The target was a HEAT repeat-containing protein from Myroides guanonis.

Target sequence: MLLRWAIGNTIYITITEDDVEQILHIIQDKENGMSRQMFVAALGKTTSGKAEDVLIKLLDDDEVVVQALEALCRMKSKKSIEKILTLINHPKALVKKEAQKVLKKLS

Starting nanobody, numbered sequentially along the chain: DVQLVESGGGVVQPGGSLRLSCVASGYNFSTYPHGWYRQAPGKEREKVAHIVNDDLTLYADSAKGRFTISRDESKNTVYLQMNSLRPEDTAAYYCRALDSYPGISYWGQGTLVTVSS

Predicted structure:
């Protein structure tokens, strides 16, 4: 599926817990690339433990890592702290700054 | 003025079918996602189905396998085909159009669906 930013914004606004499984399939398809960013952010509005686990794995995906950090922060995910600590020296400045900000908010 | 007018509600026996229609005017139909929501007495309004584009539809767990959202751009109309209806489907059904930037929703007046023997 080719994703567009406008579609992602719609998902962010309208996501419910019932949507999680379908959204997880979309964001795990790497063919969708950076278009997954708003879909990843939208999972932060849910309470799904399965979504939390996938988001933690997505911290290794440079195309969506910033959105995964934001989503985990919104979820108040204490489980993610250990993985986020590995990002505080990330070579990309934006990722490093976002990881540091999120750690402060989660602590 | 944005207007959404629902129709197709009524009284039907359990196991029956209804097709709801929502005729839209006052905006560029093809650029807005659309959804169907419902509200039973004493309950909060809940999402039933949403069509983001022709390739992406989302359904509440209660609707999956029984309801189908679709649209016809030539008629500016959104549909909800409801099959295998149950008494718990009894509610007022509302059409939603979403202007996703800046995040403003437009709602129809609702159409009543009653499922009873």
């Amino acid at each position: 599926m080719l994703l567009r930013w406008a579609i992602g914004n719609t998902i962010y606004i309208t996501i419910t817990e019932d949507d999680v499984e379908q959204i997880l399939h979309i964001i795990q398809d790497k063919e969708n690339g950076m278009s997954r960013q708003m879909f990843v952010a939208a999972l932060g509005k849910t309470t799904s433990g399965k979504a939390e686990d996938v988001l933690i794995k997505l911290l290794d995906d440079d195309e969506v890592v910033v959105q995964a950090l934001e989503a985990l922060c919104r979820m108040k995910s204490k489980k993610s702290i250990e993985k986020i600590l590995t990002l505080i020296n990330h070579p990309k400045a934006l990722v490093k700054k976002e990881a540091q900000k999120v750690l402060k908010k989660l602590s | 003025d944005v207007q959404l007018v629902e129709s197709g509600g009524g009284v039907v026996q359990p196991g029956g079918s209804l097709r709801l229609s929502c005729v839209a005017s006052g905006y560029n139909f093809s650029t807005y996602p659309h959804g169907w929501y419902r509200q039973a007495p004493g309950k909060e309004r809940e999402k039933v189905a949403h069509i983001v584009n022709d390739d992406l539809t989302l359904y509440a767990d209660s609707a999956k396998g029984r309801f189908t959202i679709s649209r016809d751009e030539s008629k500016n109309t959104v549909y909800l085909q409801m099959n295998s209806l149950r008494p718990e489907d009894t509610a007022a059904y509302y059409c939603r159009a979403l202007d996703s930037y800046p995040g403003i929703s437009y709602w129809g007046q609702g159409t009543l669906v009653t499922v009873s023997s």

All structures and binding effects described here were predicted by computation, not observed in experiments.

The first design changed the binder from D to E at position 55 in CDR2 and from G to H at position 103 in CDR3, and it ranked worse than the starting template. D55 had only grazed target M1, as G103 had target I13. The mutant could not be placed reliably, so the contacts did not explain the result.

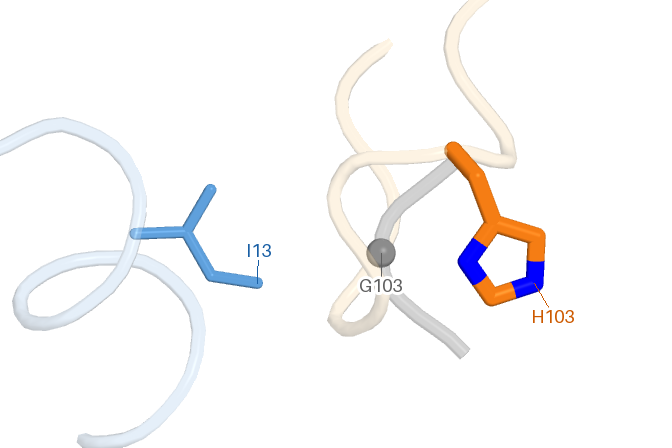
G to H at position 103 near target I13, overlaid on the template's pose, with the old residue gray, the new one orange and the target blue. In every panel, a dashed line is a polar contact in that particular model; the text follows the consensus of the predictions, so the two can differ.

Mutating G to E at position 103 alone was expected to enhance affinity. Glutamate packed against target I13, which glycine had hardly reached, and binder S100 gained packing against target N9. Glutamate's methylene groups probably gave the isoleucine a nonpolar partner. This design became the template.

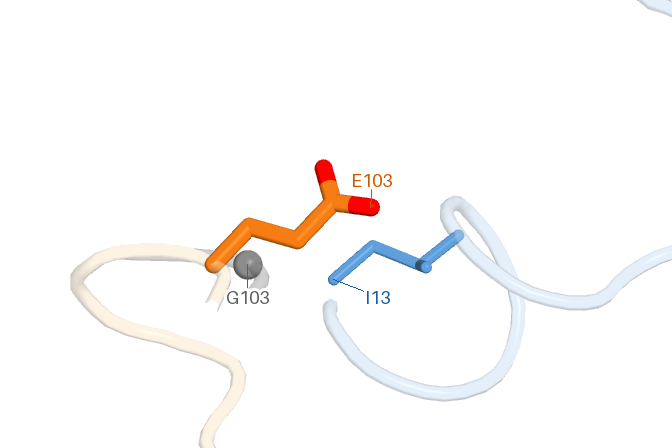
G to E at position 103, beside target I13.

Changing E to Y at position 103 was predicted to be strongly deleterious. Glutamate had rested against target I13, whereas tyrosine left no dependable binding mode. A rigid ring may fit poorly where a slender, flexible chain can lie. E103 stayed.

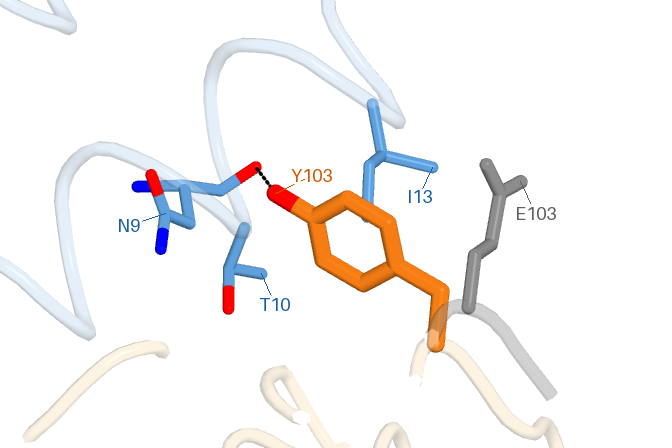
E to Y at position 103, with target N9, T10 and I13.

The design with P to I at position 33, in CDR1, ranked far worse. Proline had sat against target T10, and without it the model found no convincing complex. Isoleucine is also nonpolar, so proline's compact shape or its restraint on the backbone may have mattered.

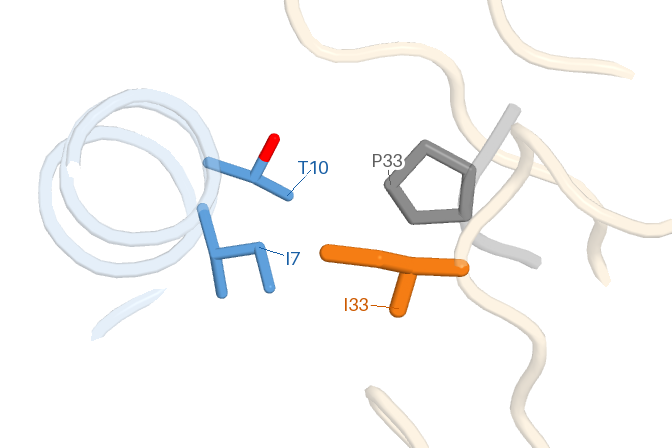
P to I at position 33, with target I7 and T10.

With L to W at position 58, in CDR2, the nanobody was expected to be a much weaker binder. Leucine had packed against target I11 and D19, while the mutant's placement was uncertain. The double ring was plausibly too large for this site.

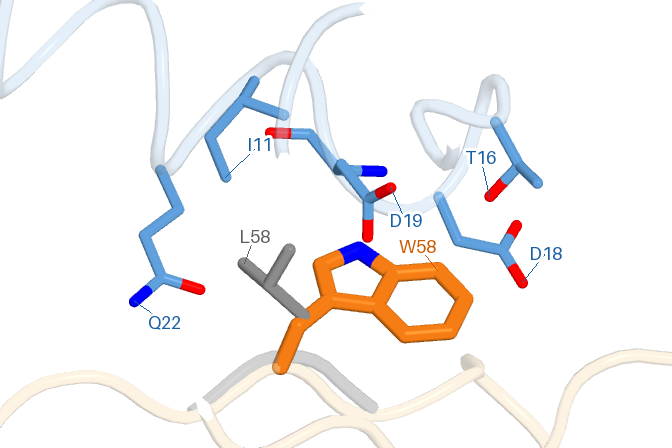
L to W at position 58, overlaid on the template's pose near target I11, D19 and Q22.

Two CDR2 mutations, L to M at position 56 and T to S at position 57, were together predicted to be beneficial. Leucine had touched target I11, and the flexible methionine reached target Q22 and I26 as well. Binder V52 also gained contact with target I11. Serine kept threonine's hydrogen bond to target Q22, which came from the binder's backbone. The broader packing may explain the gain, although neither mutation was tested alone. Both entered the template.

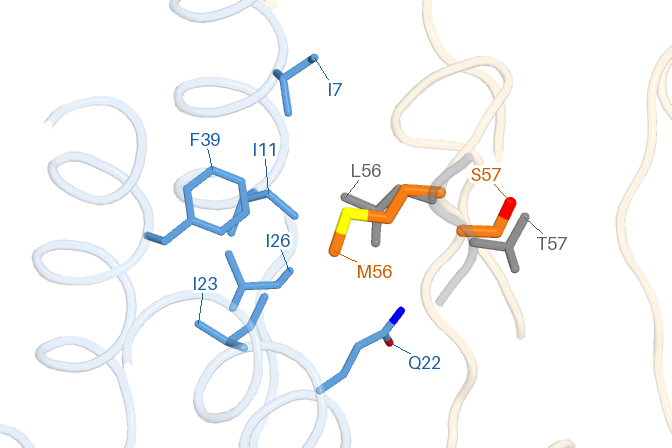
L to M at position 56 and T to S at position 57, with target I11, Q22 and I26.

Combining N to K at position 53 in CDR2 with Y to N at position 101 in CDR3 was expected to reduce affinity sharply. N53 had lain against target I7, and Y101 against target W5. No reliable complex emerged, and either the added charge near isoleucine or the lost aromatic contact could have been responsible.

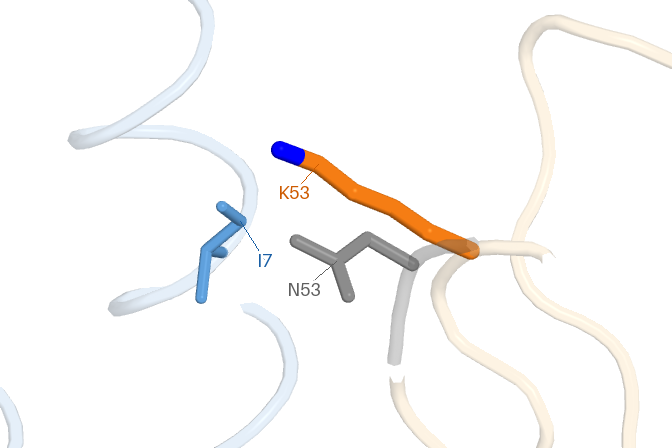
N to K at position 53, overlaid on the template's pose beside target I7.

Mutating D to K at position 99, in CDR3, ranked far worse. Aspartate had made no consistent contact with the target, yet the mutant had no well-defined binding mode. Direct contacts did not explain this, though reversing the charge may have disturbed the loop.

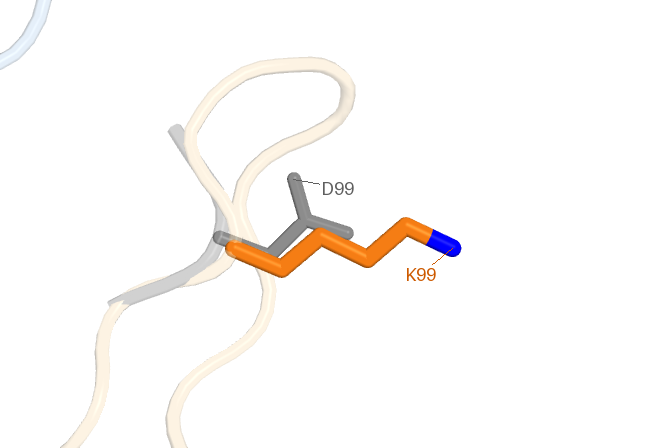
D to K at position 99, with no target residue near enough to show.

Another CDR3 mutation, R to N at position 96, was predicted to be highly deleterious. Arginine had only brushed target I13 and T14, too little to explain why the mutant could not be placed with confidence. It may have helped support the loop.

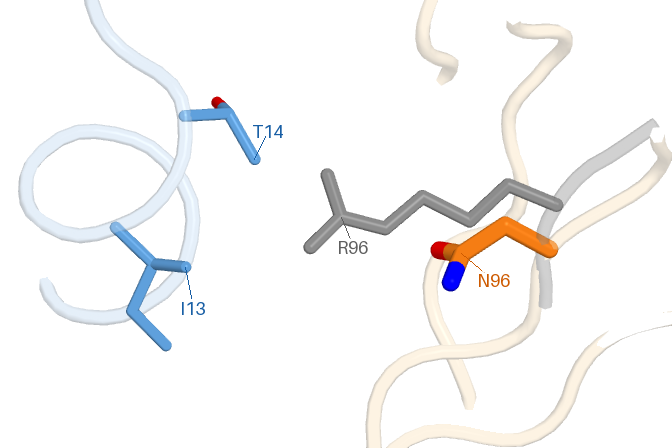
R to N at position 96, with target I13 and T14.

The design pairing N to F at position 53 with L to F at position 98 was predicted to bind far more weakly. N53 had contacted target I7, and L98 in CDR3 had contacted target I13. The new rings gave no trustworthy arrangement, perhaps because one or both crowded the target's helical surface.

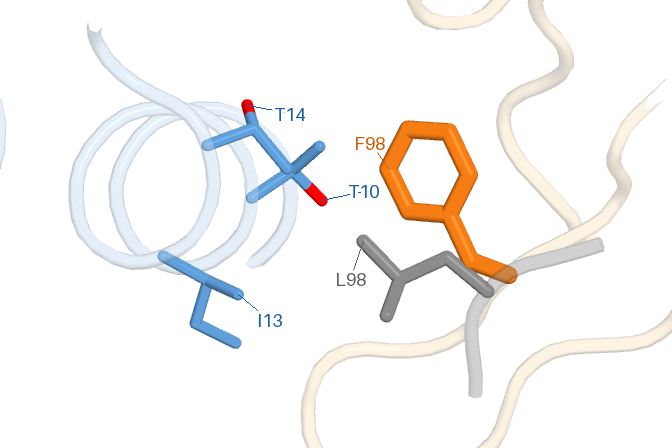
L to F at position 98, with target T10, I13 and T14.

Changing S to R at position 100, in CDR3, was expected to reduce affinity greatly. Serine had nestled against target N9 and hydrogen-bonded to it through the binder's backbone. Arginine could in principle keep that bond, but no settled complex formed in the model, suggesting that this close approach needed a small side chain.

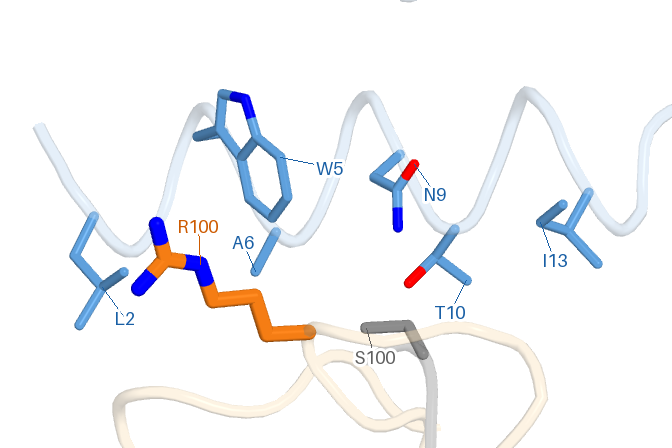
S to R at position 100, with target W5, A6, N9 and T10.

Reverting M to L at position 56 and E to G at position 103 ranked worse. Leucine kept the contact with target I26 but exchanged target I11 and Q22 for F39. Glycine scarcely reached target I13, and binder S100 stopped packing against target N9. This undid the contacts gained with E103 alone, so position 103 probably contributed to the decline.

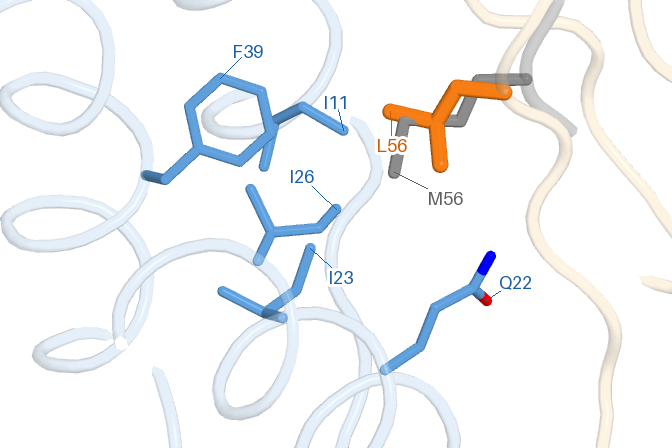
M to L at position 56, with target I11, Q22, I26 and F39.

With H to Q at position 50 and M to L at position 56, both in CDR2, the nanobody was predicted to bind more tightly. Histidine had packed against target T14, whereas glutamine hydrogen-bonded to it. Of methionine's partners, leucine retained only target I26. Elsewhere, binder K47 gained packing with target T16, and binder L58 with target Q22, while binder V52 and L58 lost target I11 and binder N53 lost target I7. The new hydrogen bond may have outweighed those losses, but the mutations were not separated. Both were carried into the template.

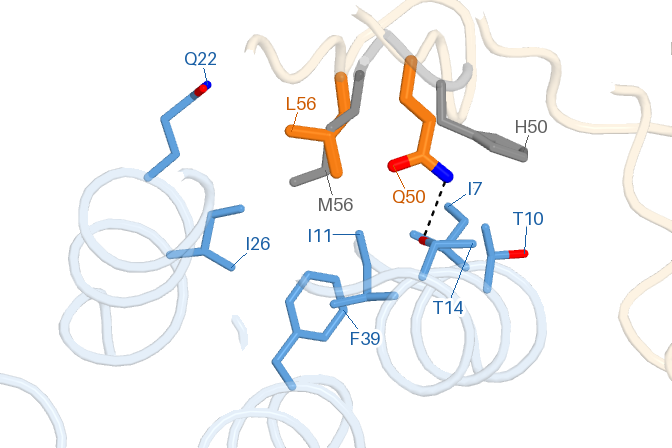
H to Q at position 50 and M to L at position 56, with target I11, T14, Q22 and I26.

Mutating L to G at position 56 was predicted to be very deleterious. Leucine had leaned on target I26, and the glycine design had no credible placement. Because both leucine and methionine had served here, a sizeable nonpolar side chain seemed important.

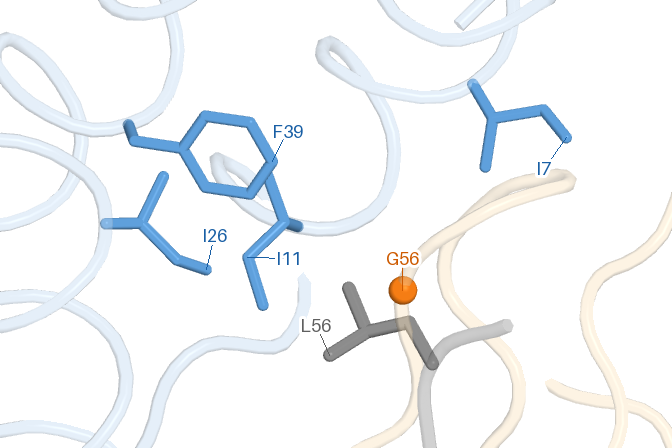
L to G at position 56, with target I7, I11, I26 and F39.

The design with Q to S at position 50 was expected to be a far weaker binder. Glutamine had hydrogen-bonded to target T14, while serine left the complex unresolved. Serine can form hydrogen bonds too, but it probably lacked the reach of glutamine or histidine.

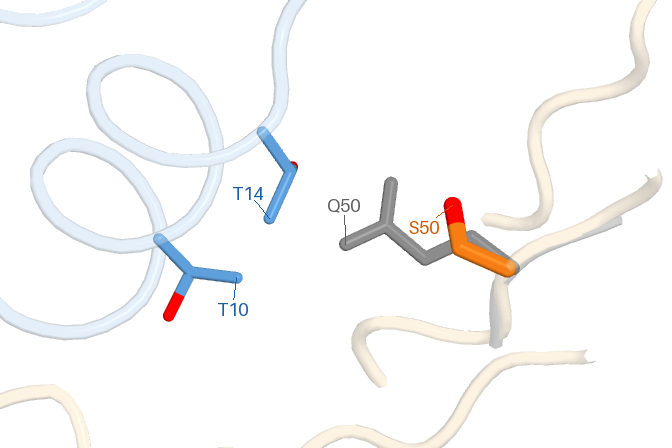
Q to S at position 50, with target T10 and T14.

Introducing D to R at position 55 and L to R at position 58 ranked far worse. D55 had made only glancing contact with target M1, while L58 had packed against target D19 and Q22. Despite that nearby acidic residue, the arginines produced no reliable binding mode. Losing leucine's nonpolar surface was one possible cause, though either mutation could have contributed.

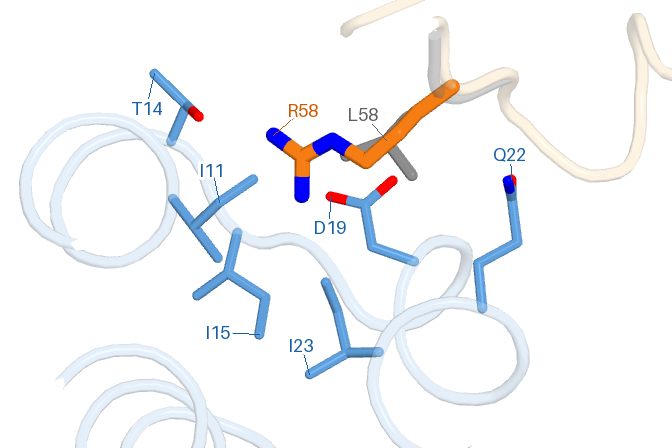
L to R at position 58, overlaid on the template's pose near target I11, D19 and Q22.

Changing L to Y at position 98 was expected to reduce affinity substantially. Leucine had packed against target T10 and I13, and tyrosine kept T10 but traded I13 for T14. Binder N53 regained target I7, while binder K47 lost target T16. The larger ring apparently could not reproduce leucine's fit against the helix.

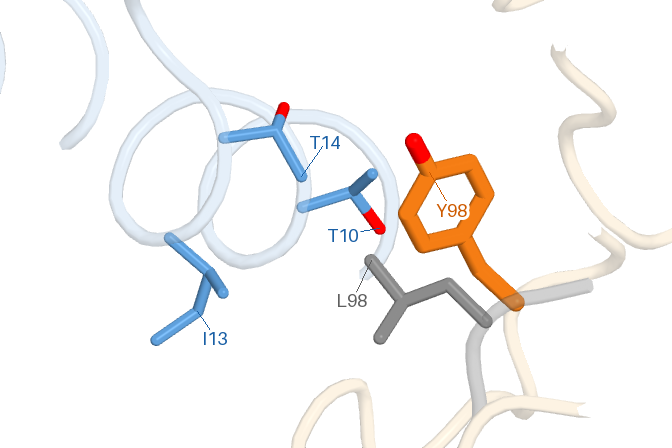
L to Y at position 98, with target T10, I13 and T14.

With L to N at position 98, the nanobody was predicted to bind much more weakly. Asparagine kept target T10 but lost I13. New packing of binder V52 against target I11 and a hydrogen bond from binder S100 to the backbone of target A6 did not compensate. Both single mutations at position 98 thus pointed to the importance of nonpolar contact with target I13.

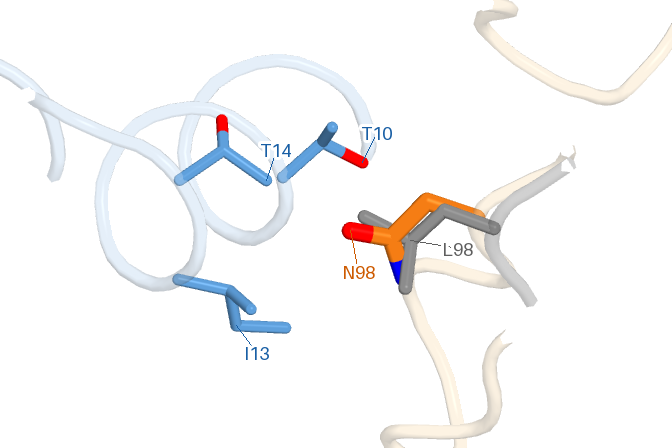
L to N at position 98, with target T10, I13 and T14.

Mutating L to F at position 58 was expected to enhance affinity. Phenylalanine kept leucine's contacts with target D19 and Q22 and added target I11 and I23. A single nonpolar ring plausibly reached these isoleucines without the bulk of tryptophan or the charge of arginine. The mutation was kept.

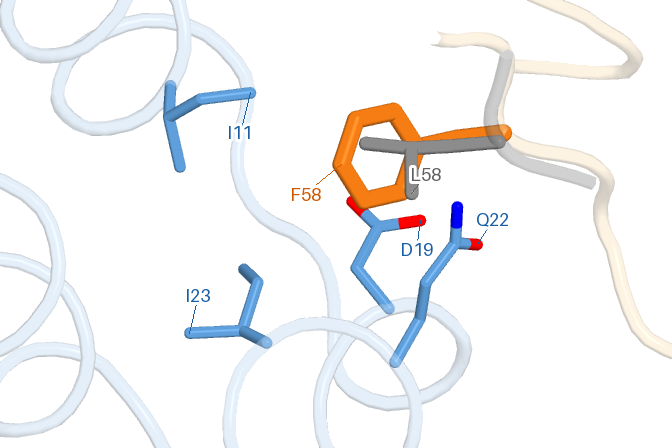
L to F at position 58, with target I11, D19, Q22 and I23.

This design was the best overall, ranking far better than the start, with a confidently predicted interface. It carried H to Q at position 50, T to S at position 57, L to F at position 58 and G to E at position 103.

Final sequence: DVQLVESGGGVVQPGGSLRLSCVASGYNFSTYPHGWYRQAPGKEREKVAQIVNDDLSFYADSAKGRFTISRDESKNTVYLQMNSLRPEDTAAYYCRALDSYPEISYWGQGTLVTVSS

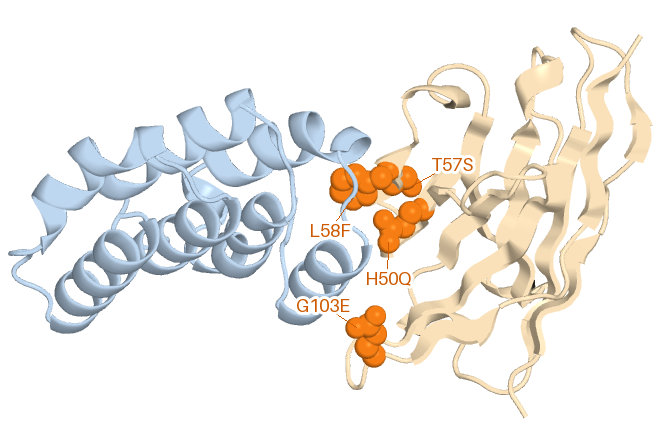
The whole final complex, with the target pale blue, the binder pale orange and the side chains that differ from the start as orange spheres.

Against this target, the predictions favored side chains closely matched in size to its helical surface. In CDR3, that meant leucine at position 98 against target T10 and I13, a small serine at 100 against target N9, and glutamate at 103 along target I13. In CDR1, they favored proline at 33 against target T10.

In CDR2, they favored glutamine at 50, long enough to hydrogen-bond to target T14, and phenylalanine at 58. Position 56 suited leucine or methionine, although its partners varied and it finally rested on target M1. Binder V52 covered target I7, and the backbone of binder S57 bonded to target Q22. The framework contributed too, though it was never mutated: K47 formed a salt bridge with target D19 and bonded to the backbone of target T14, while binder D61 and K64 hydrogen-bonded to target D18, despite the like charges of the two aspartates.

The predictions argued against tryptophan at 58, tyrosine at 98 or 103, asparagine at 98, arginine at 100, isoleucine at 33 and much smaller residues at 50 or 56. They also favored keeping binder R96 and D99, even though these made little or no direct contact with the target.